Student: The target is a putative 3-methyladenine DNA glycosylase from Planctomycetota.

Target sequence: MHEPQWSTGRRLTADALTGTPRAMARQLLGQTLVRKLPSGEMLRGTIVEVEAYLARRDPASHSHRGPTGKNRSMFGPPGTLYVYPIHSRHCLNIVTEPAGTGSAILIRALEPFEGWFHMAAARRAPPLQDSAIRWPGWSRHLCSGPARLCQAMSIDRDQDGLDLTTSDQVWLEEPPLEIQTRRFRVRQGPRIGISQAQALPLRYFIDGHHCVSGCARDHSRGRYWTFLQPGE

Starting minibinder: MSEEERRRRKARLRRLLRQIREGKTDFSEETIKQMIIDAYEFATPEEGLELVEFLEKQNLRELFDAVMRLLARQ

Co-folded model of the target and the binder:
């Protein structure tokens, strides 16, 4: 018995990856993050939660103190992938403003829809502590968290600095047709896990989505926005 | 689905995982599909990893992804 394959979305171009952090945070929700492994296996997940980090007036941003050796990619042109190492883990960001600006969009959670076995196997290493997960079952643990999704997608510092518009390792796509017709409600609220600028409402997520990270309080804070289709 | 059916499926999953820990490998394809379906809904992270490790050793990764794809489209 064969199940239907997902349709393939169009790859996002440079124009689609260019914009202010707040606008781009909303536009990235519902888009597909694609990872092509060295084996040729394709991994895909829907972006369901992001955070914007601003170049100015944002002390939580890695760019607050200017360029360093570890944040160089953050100052690249739009479409630059910025992978930040944290000890033995990683977080990935997308640069969307002109080179030299120093803003970025952190991808915080995905809903996986292709390559689950690899993601589950990759998560075999000691996982993040599970204090924030309240859902039954393991399947929601794969990509619900910025470090978790990097581990699941096998994204580390080897992908830092890639151009999402030209890379054959990591890129973004429009959602498959099966997802593209679904509308969702966006919620905007405080960012998670930062010690400064906590009042800035720079976290954007699909309201009510089971793959959104954080605890129930994090899910209910913030304001609702209008219903969107993926990529609006 | 009834609460009793949910409890029965969960108990079956845990029983089958115990058999895997004990070295059983001769499950039918239908039983493996059902384990994946039940794990999707009921497994703890550790139980999910146990199943994945077992399926890797049995070269059943494509079956896992096929079942997950069906579940995701519902």
């Amino acid at each position: 018995m064969h199940e239907p394959q997902w349709s393939t979305g169009r790859r996002l171009t440079a124009d689609a990856l260019t914009g202010t952090p707040r606008a781009m945070a909303r536009q990235l929700l519902g888009q597909t993050l694609v990872r092509k492994l060295p084996s040729g296996e394709m991994l895909r997940g829907t972006i369901v939660e992001v955070e914007a980090y601003l170049a100015r007036r944002d002390p939580a941003s890695h760019s607050h103190r200017g360029p360093t050796g570890k944040n160089r990619s953050m100052f690249g042109p739009p479409g630059t992938l910025y992978v930040y190492p944290i000890h033995s883990r990683h977080c990935l960001n997308i640069v969307t403003e002109p080179a030299g600006t120093g803003s970025a969009i952190l991808i915080r959670a995905l809903e996986p829809f292709e390559g689950w076995f690899h993601m589950a196997a990759a998560r075999r290493a000691p996982p993040l502590q599970d204090s924030a997960i309240r859902w039954p079952g393991w399947s929601r643990h794969l990509c619900s968290g910025p470090a978790r999704l990097c581990q699941a997608m096998s994204i580390d510092r080897d992908q830092d600095g890639l151009d999402l518009t030209t890379s054959d390792q990591v890129w973004l796509e429009e959602p498959p047709l099966e997802i593209q017709t679904r509308r969702f409600r966006v919620r905007q609220g405080p960012r998670i896990g930062i010690s400064q600028a906590q009042a800035l409402p720079l976290r954007y997520f699909i309201d009510g989505h089971h793959c959104v990270s954080g605890c129930a309080r994090d899910h209910s804070r913030g304001r609702y926005w209008t219903f969107l289709q993926p990529g609006e | 689905m009834s609460e009793e059916e949910r409890r029965r499926r969960k108990a079956r999953l845990r029983r089958l995982l115990r058999q895997i820990r004990e070295g059983k490998t001769d499950f039918s394809e239908e039983t493996i599909k059902q384990m994946i379906i039940d794990a999707y809904e009921f497994a703890t992270p550790e139980e999910g990893l146990e199943l994945v490790e077992f399926l890797e050793k049995q070269n059943l990764r494509e079956l896992f992804d096929a079942v997950m794809r069906l579940l995701a489209r519902q």

The structures and effects discussed here all come from computational predictions of the binding interface, not from measurements.

What happens on changing the binder's glutamate 53 to lysine?

Tutor: Predicted affinity is essentially unchanged. Glu53 forms a salt bridge with the target's Arg124, while lysine finds no lasting partner, so that bridge seems dispensable. The starting sequence remains the working design.

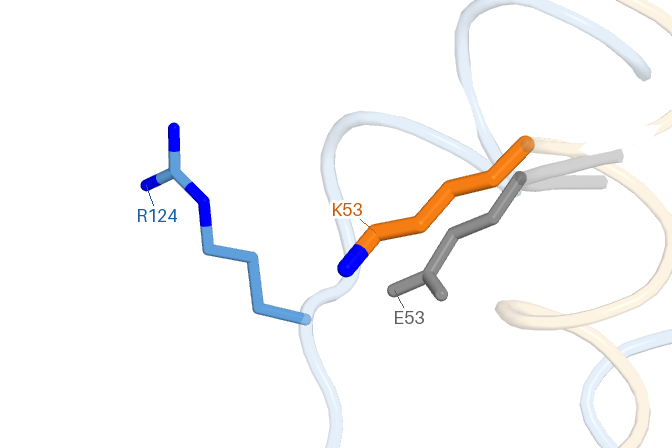
Glutamate 53 to lysine near the target's Arg124, with the old side chain gray, the new one orange and target residues blue. Dashes in these pictures mark polar contacts in a single prediction; the text counts only contacts that most of the models share.

Student: And phenylalanine 64 to aspartate?

Tutor: This is predicted to destabilize the complex severely. Phe64 nestles against the target's Trp116, Phe117 and Trp138; with aspartate, no reliable binding arrangement emerges. A small, charged group probably cannot replace a ring among these aromatics. We keep phenylalanine.

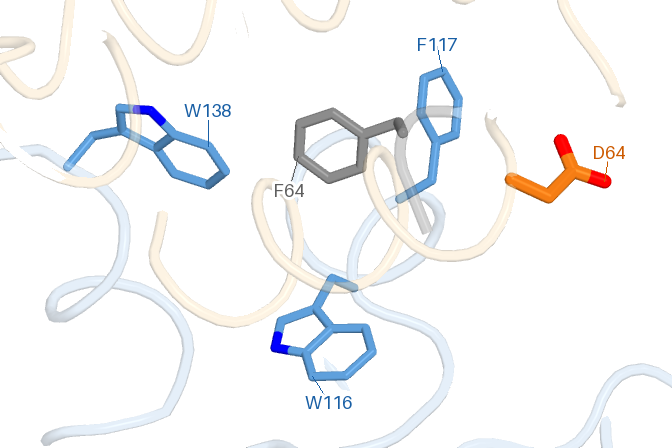
Phenylalanine 64 to aspartate, overlaid on the earlier pose, with the target's Trp116, Phe117 and Trp138.

Student: What about leucine 49 to serine with arginine 69 to lysine?

Tutor: Predicted affinity rises. Ser49 still touches the target's Arg124 and adds a hydrogen bond to its Ala125 backbone. Lys69 retains contact with the target's Trp6 and Trp116 but not Gln5. The new bond may help, though neither change appears alone. Both enter the working design.

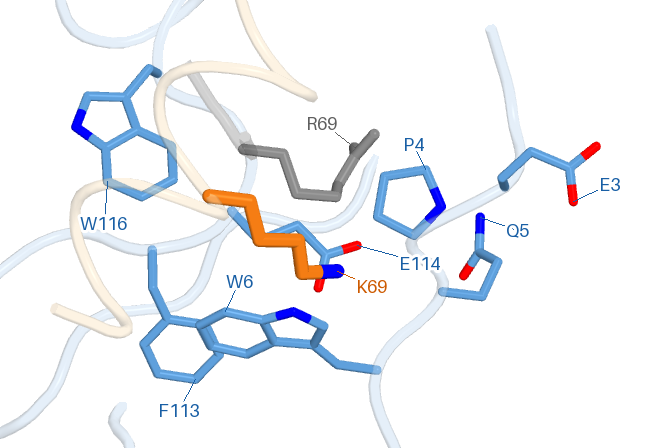
Arginine 69 to lysine beside the target's Gln5, Trp6 and Trp116.

Student: Serine 49 to aspartate, glutamate 56 to leucine and arginine 73 to leucine?

Tutor: Together they are predicted to destabilize the complex. Leu73 gains contact with the target's Pro4 and Glu178, but Asp49 loses the backbone hydrogen bond and Leu56 cannot form a salt bridge with the target's Arg124. Those polar losses may outweigh the added packing. None is kept.

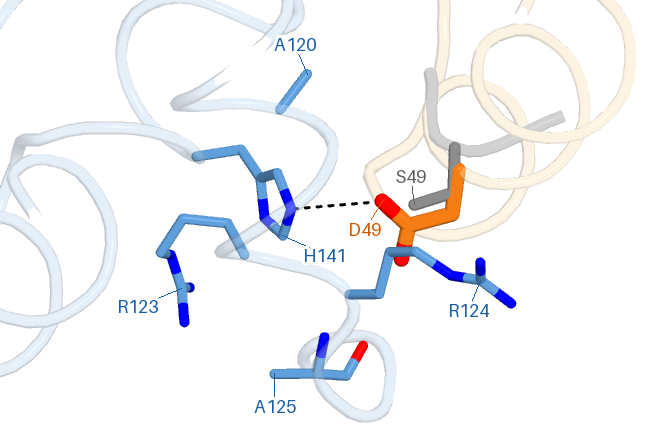
Serine 49 to aspartate near the target's Arg124 and Ala125.

Student: Glutamate 29 to valine, proline 45 to glutamine and alanine 72 to glycine?

Tutor: Predicted affinity falls. The binder docks differently, with Val29 meeting the target's His118, Ala121 and Ala122. Position 45 leaves the target's Trp135 and His141, and position 72 leaves its Phe113, Trp116 and Arg182. The new patch apparently fails to compensate, so we drop this candidate.

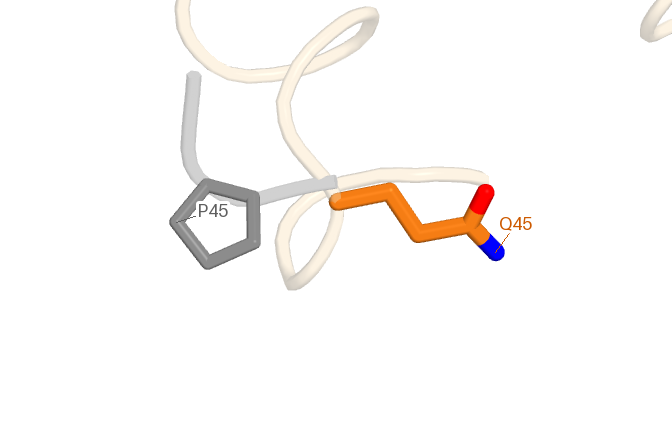
Proline 45 to glutamine, with the old binder overlaid on the new pose and no target residue close enough to show.

Student: Valine 52 to tryptophan?

Tutor: It is predicted to destabilize the complex. Tryptophan keeps the target's Phe117 and Ala121 and gains Ala120, but loses Trp138. The binder moves, breaking its Ala43 backbone hydrogen bond to that same Trp138. The ring may be too bulky, and valine stays.

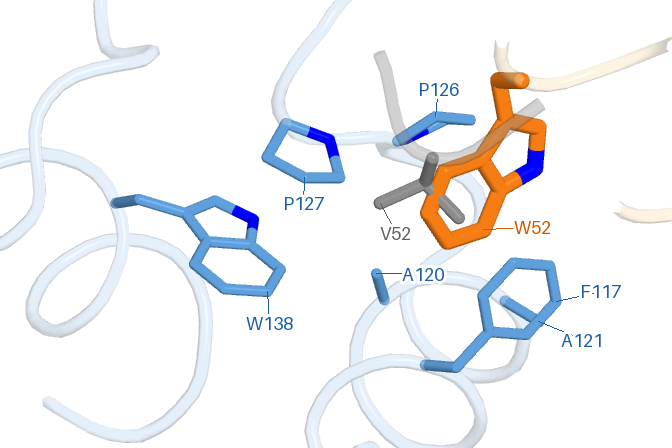
Valine 52 to tryptophan among the target's Phe117, Ala120, Ala121 and Trp138.

Student: Tyrosine 40 to methionine?

Tutor: Here predicted affinity rises. Tyrosine touches the target's Ser139 and hydrogen-bonds to His210; methionine instead lies against Trp138. The binder's Leu55 also reaches the target's Phe117, although Ala43 loses its backbone bond. A flexible, nonpolar chain plausibly suits this aromatic surface. Met40 joins the working design.

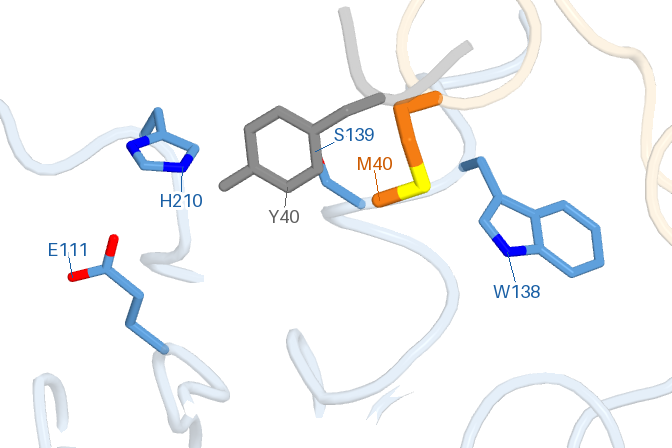
Tyrosine 40 to methionine near the target's Trp138, Ser139 and His210.

Student: Valine 52 to leucine, alanine 72 to arginine and arginine 73 to leucine?

Tutor: This candidate is predicted to stabilize the complex. Leu52 retains the target's Phe117 and Trp138. Where alanine touched the target's Trp116, Arg72 reaches Trp6 and Ile179, hydrogen-bonds to Thr46 and forms a salt bridge with Glu111. Leu73 keeps the target's Trp6 and adds Glu178, while its backbone bonds to Arg182.

As the binder resettles, Met40 reaches the target's Trp116, Ala43 regains its bond, and Asp65 leaves the like-charged target Glu41. Credit cannot be divided, and all three changes carry forward.

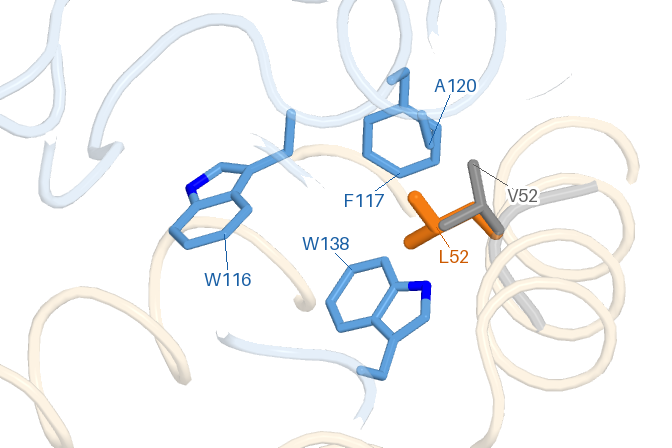
Valine 52 to leucine, with the old binder overlaid on the new pose, beside the target's Phe117 and Trp138.

Student: Glutamate 56 to isoleucine with arginine 61 to lysine?

Tutor: Predicted affinity falls sharply. Both positions still touch the target's Phe117, and Lys61 preserves the salt bridge to its Glu41. However, the binder slips: Met40 leaves the target's Trp116 and Ser139, Ala43 loses its bond, and Asp65 approaches the target's Glu41 again. Neither change is kept.

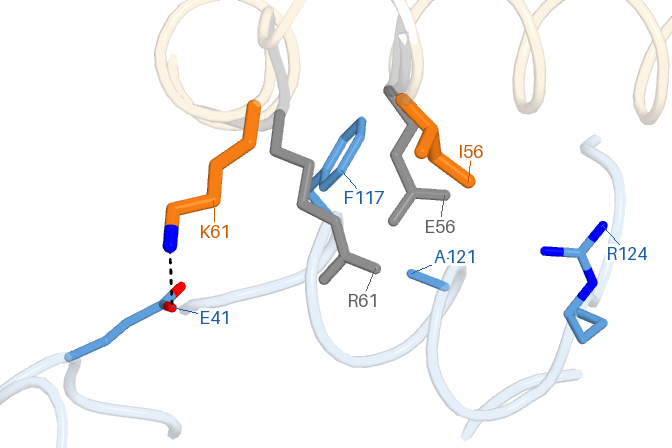
Arginine 61 to lysine and glutamate 56 to isoleucine, with the old binder overlaid on the new pose, near the target's Glu41 and Phe117.

Student: Glutamate 56 to isoleucine alone?

Tutor: It too is predicted to destabilize the complex greatly. Contact with the target's Phe117 survives, but the same Met40 and Ala43 contacts vanish. Branching near the backbone might disturb how the helix sits; the local contacts don't explain it. Glu56 stays.

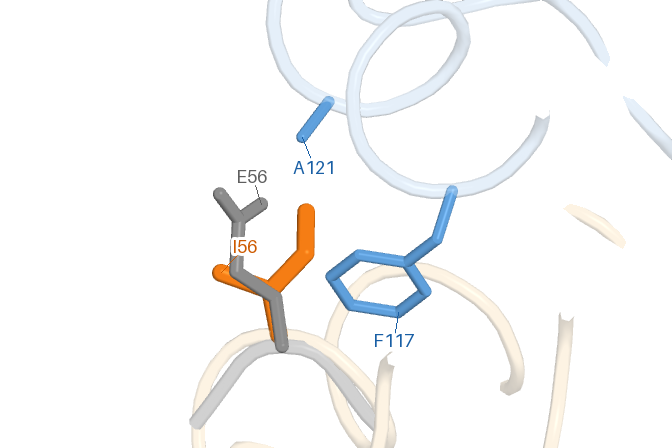
Glutamate 56 to isoleucine, with the old binder overlaid on the new pose, beside the target's Phe117 and Ala121.

Student: Glutamate 53 to arginine, glutamate 56 to isoleucine and arginine 61 to lysine?

Tutor: Again, predicted affinity falls steeply. Neither residue at 53 engages the target consistently, and the other positions keep their partners while the binder slips as before. Arg53 offers no apparent rescue, so the working design stands.

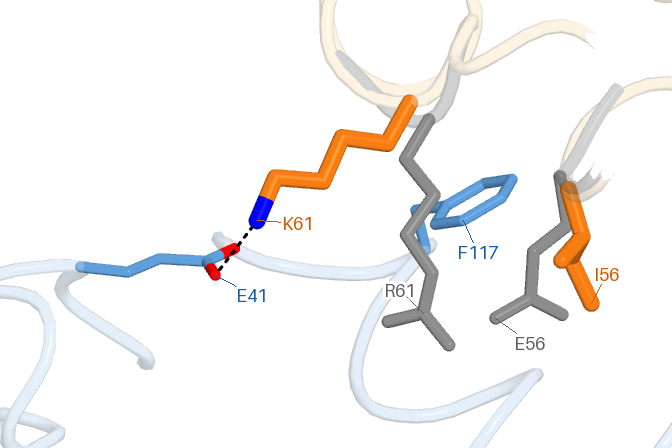
Arginine 61 to lysine and glutamate 56 to isoleucine, with the old binder overlaid on the new pose, by the target's Glu41 and Phe117.

Student: The binder's glutamate 41 to asparagine, proline 45 to glutamate and methionine 68 to glutamate?

Tutor: These are predicted to destabilize the complex drastically, leaving no dependable placement. In the working design, Glu41 only grazes the target's Gly137, while Pro45 rests against its His141 and Met68 against its Trp116. Putting charges at those packing sites is a likely cause. We discard the set.

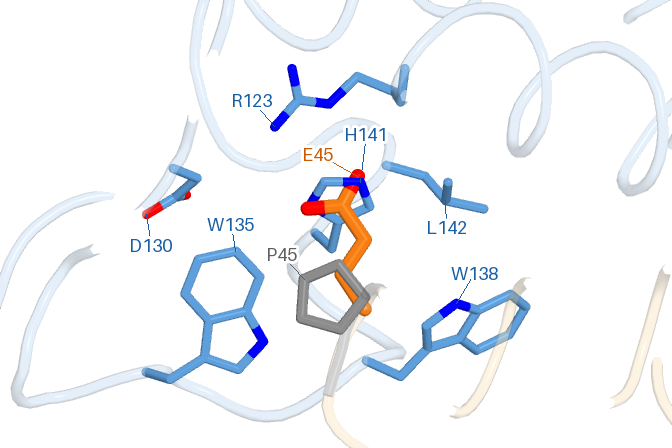
Proline 45 to glutamate, overlaid on the earlier pose, near the target's Trp135, Trp138 and His141.

Student: Alanine 43 to glycine, glutamate 56 to isoleucine and leucine 71 to glutamate?

Tutor: Predicted affinity falls a long way. Gly43 loses the backbone bond to the target's Trp138, Ile56 still touches its Phe117, and position 71 has no persistent partner either way. Ile56 alone is already costly, so the others' share is unclear. None carries forward.

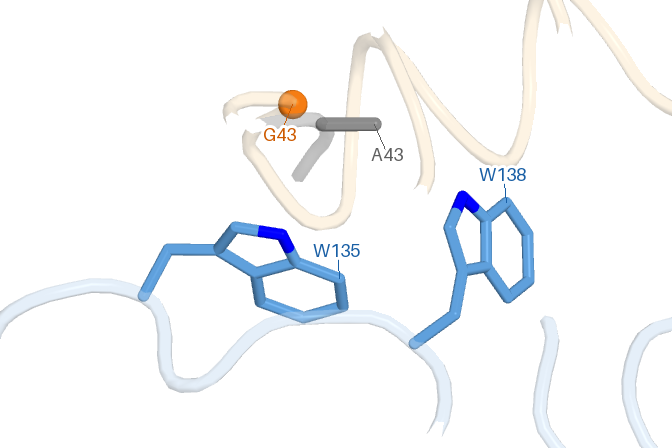
Alanine 43 to glycine near the target's Trp135 and Trp138.

Student: Arginine 61 to lysine with leucine 70 to alanine?

Tutor: The pair is predicted to destabilize the complex. Lys61 keeps arginine's partners, and neither residue at 70 holds onto the target. The familiar slip returns, costing Met40 and Ala43 contacts. We keep the working design.

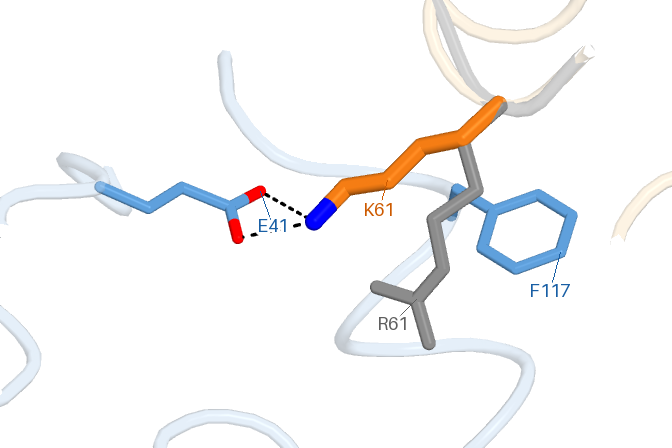
Arginine 61 to lysine, with the old binder overlaid on the new pose, beside the target's Glu41 and Phe117.

Student: Alanine 43 to glycine with arginine 61 to lysine?

Tutor: Predicted affinity falls, so neither is adopted. Lys61 holds its salt bridge, but Gly43 gives up the bond to the target's Trp138 and merely brushes Trp135 and Pro136. Glycine may loosen this binder loop.

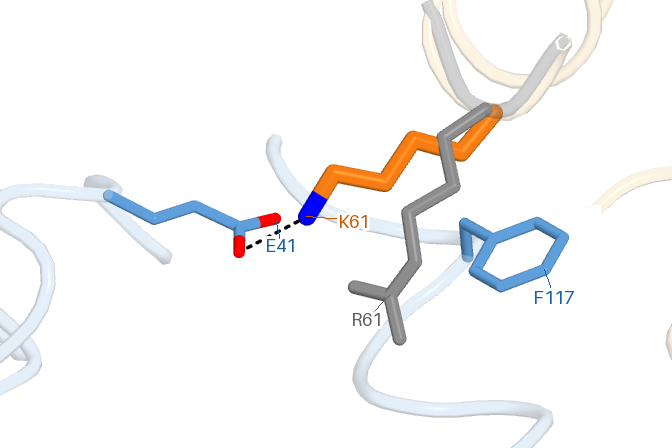
Arginine 61 to lysine near the target's Glu41 and Phe117, with the old binder overlaid on the new pose.

Student: And arginine 61 to lysine alone?

Tutor: Predicted affinity falls sharply, and arginine stays. Lysine still meets the target's Glu41 and Phe117, yet the Met40 and Ala43 contacts suffer again. Arginine's broad, flat tip may position the binder better. The contacts don't explain why adding Ala70 or Gly43 softens the loss.

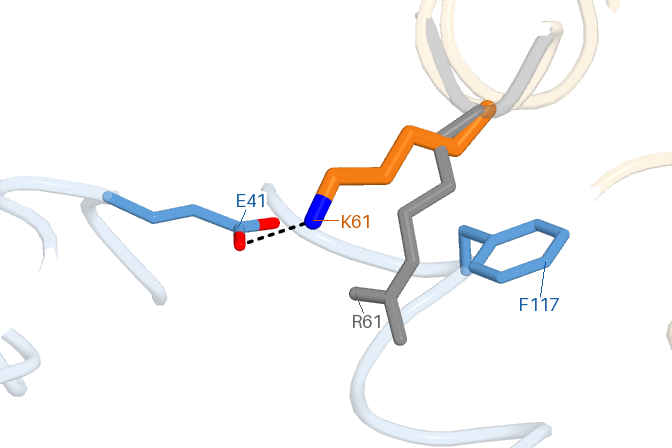
The lone change of arginine 61 to lysine, with the old binder overlaid on the new pose, by the target's Glu41 and Phe117.

Student: Which design is best overall?

Tutor: The working design with Met40, Ser49, Leu52, Lys69, Arg72 and Leu73. Its predicted affinity is far above the start's, and its interface is modelled with confidence.

Final sequence: MSEEERRRRKARLRRLLRQIREGKTDFSEETIKQMIIDAMEFATPEEGSELLEFLEKQNLRELFDAVMKLLRLQ

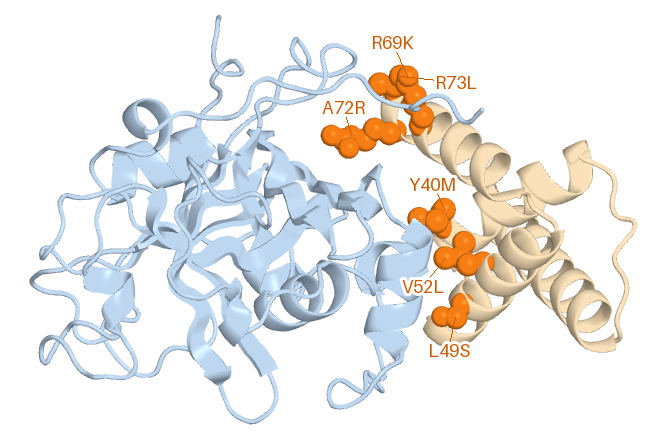
The final complex, with the target pale blue, the binder pale orange and side chains differing from the start as orange spheres.

Student: So what does this target want from a binder?

Tutor: The predictions favor nonpolar side chains against the target's Trp116, Phe117 and Trp138: an aromatic ring at binder position 64, methionines at 40 and 68, and a moderately sized residue such as leucine at 52. The binder's Ala43 backbone and Pro45 secure the neighboring edge.

They also favor binder Arg61 facing the target's Glu41, with Glu56 retained. Ser49, Lys69, Arg72 and Leu73 have support only in combination, with Arg72 pairing with the target's Glu111 and Lys69 with its Glu178. Position 53 appears tolerant.

They disfavor charges in the aromatic patch, tryptophan at 52, isoleucine at 56 and lysine at 61. Even a change that preserves its own contacts can shift the binder and cost contacts elsewhere.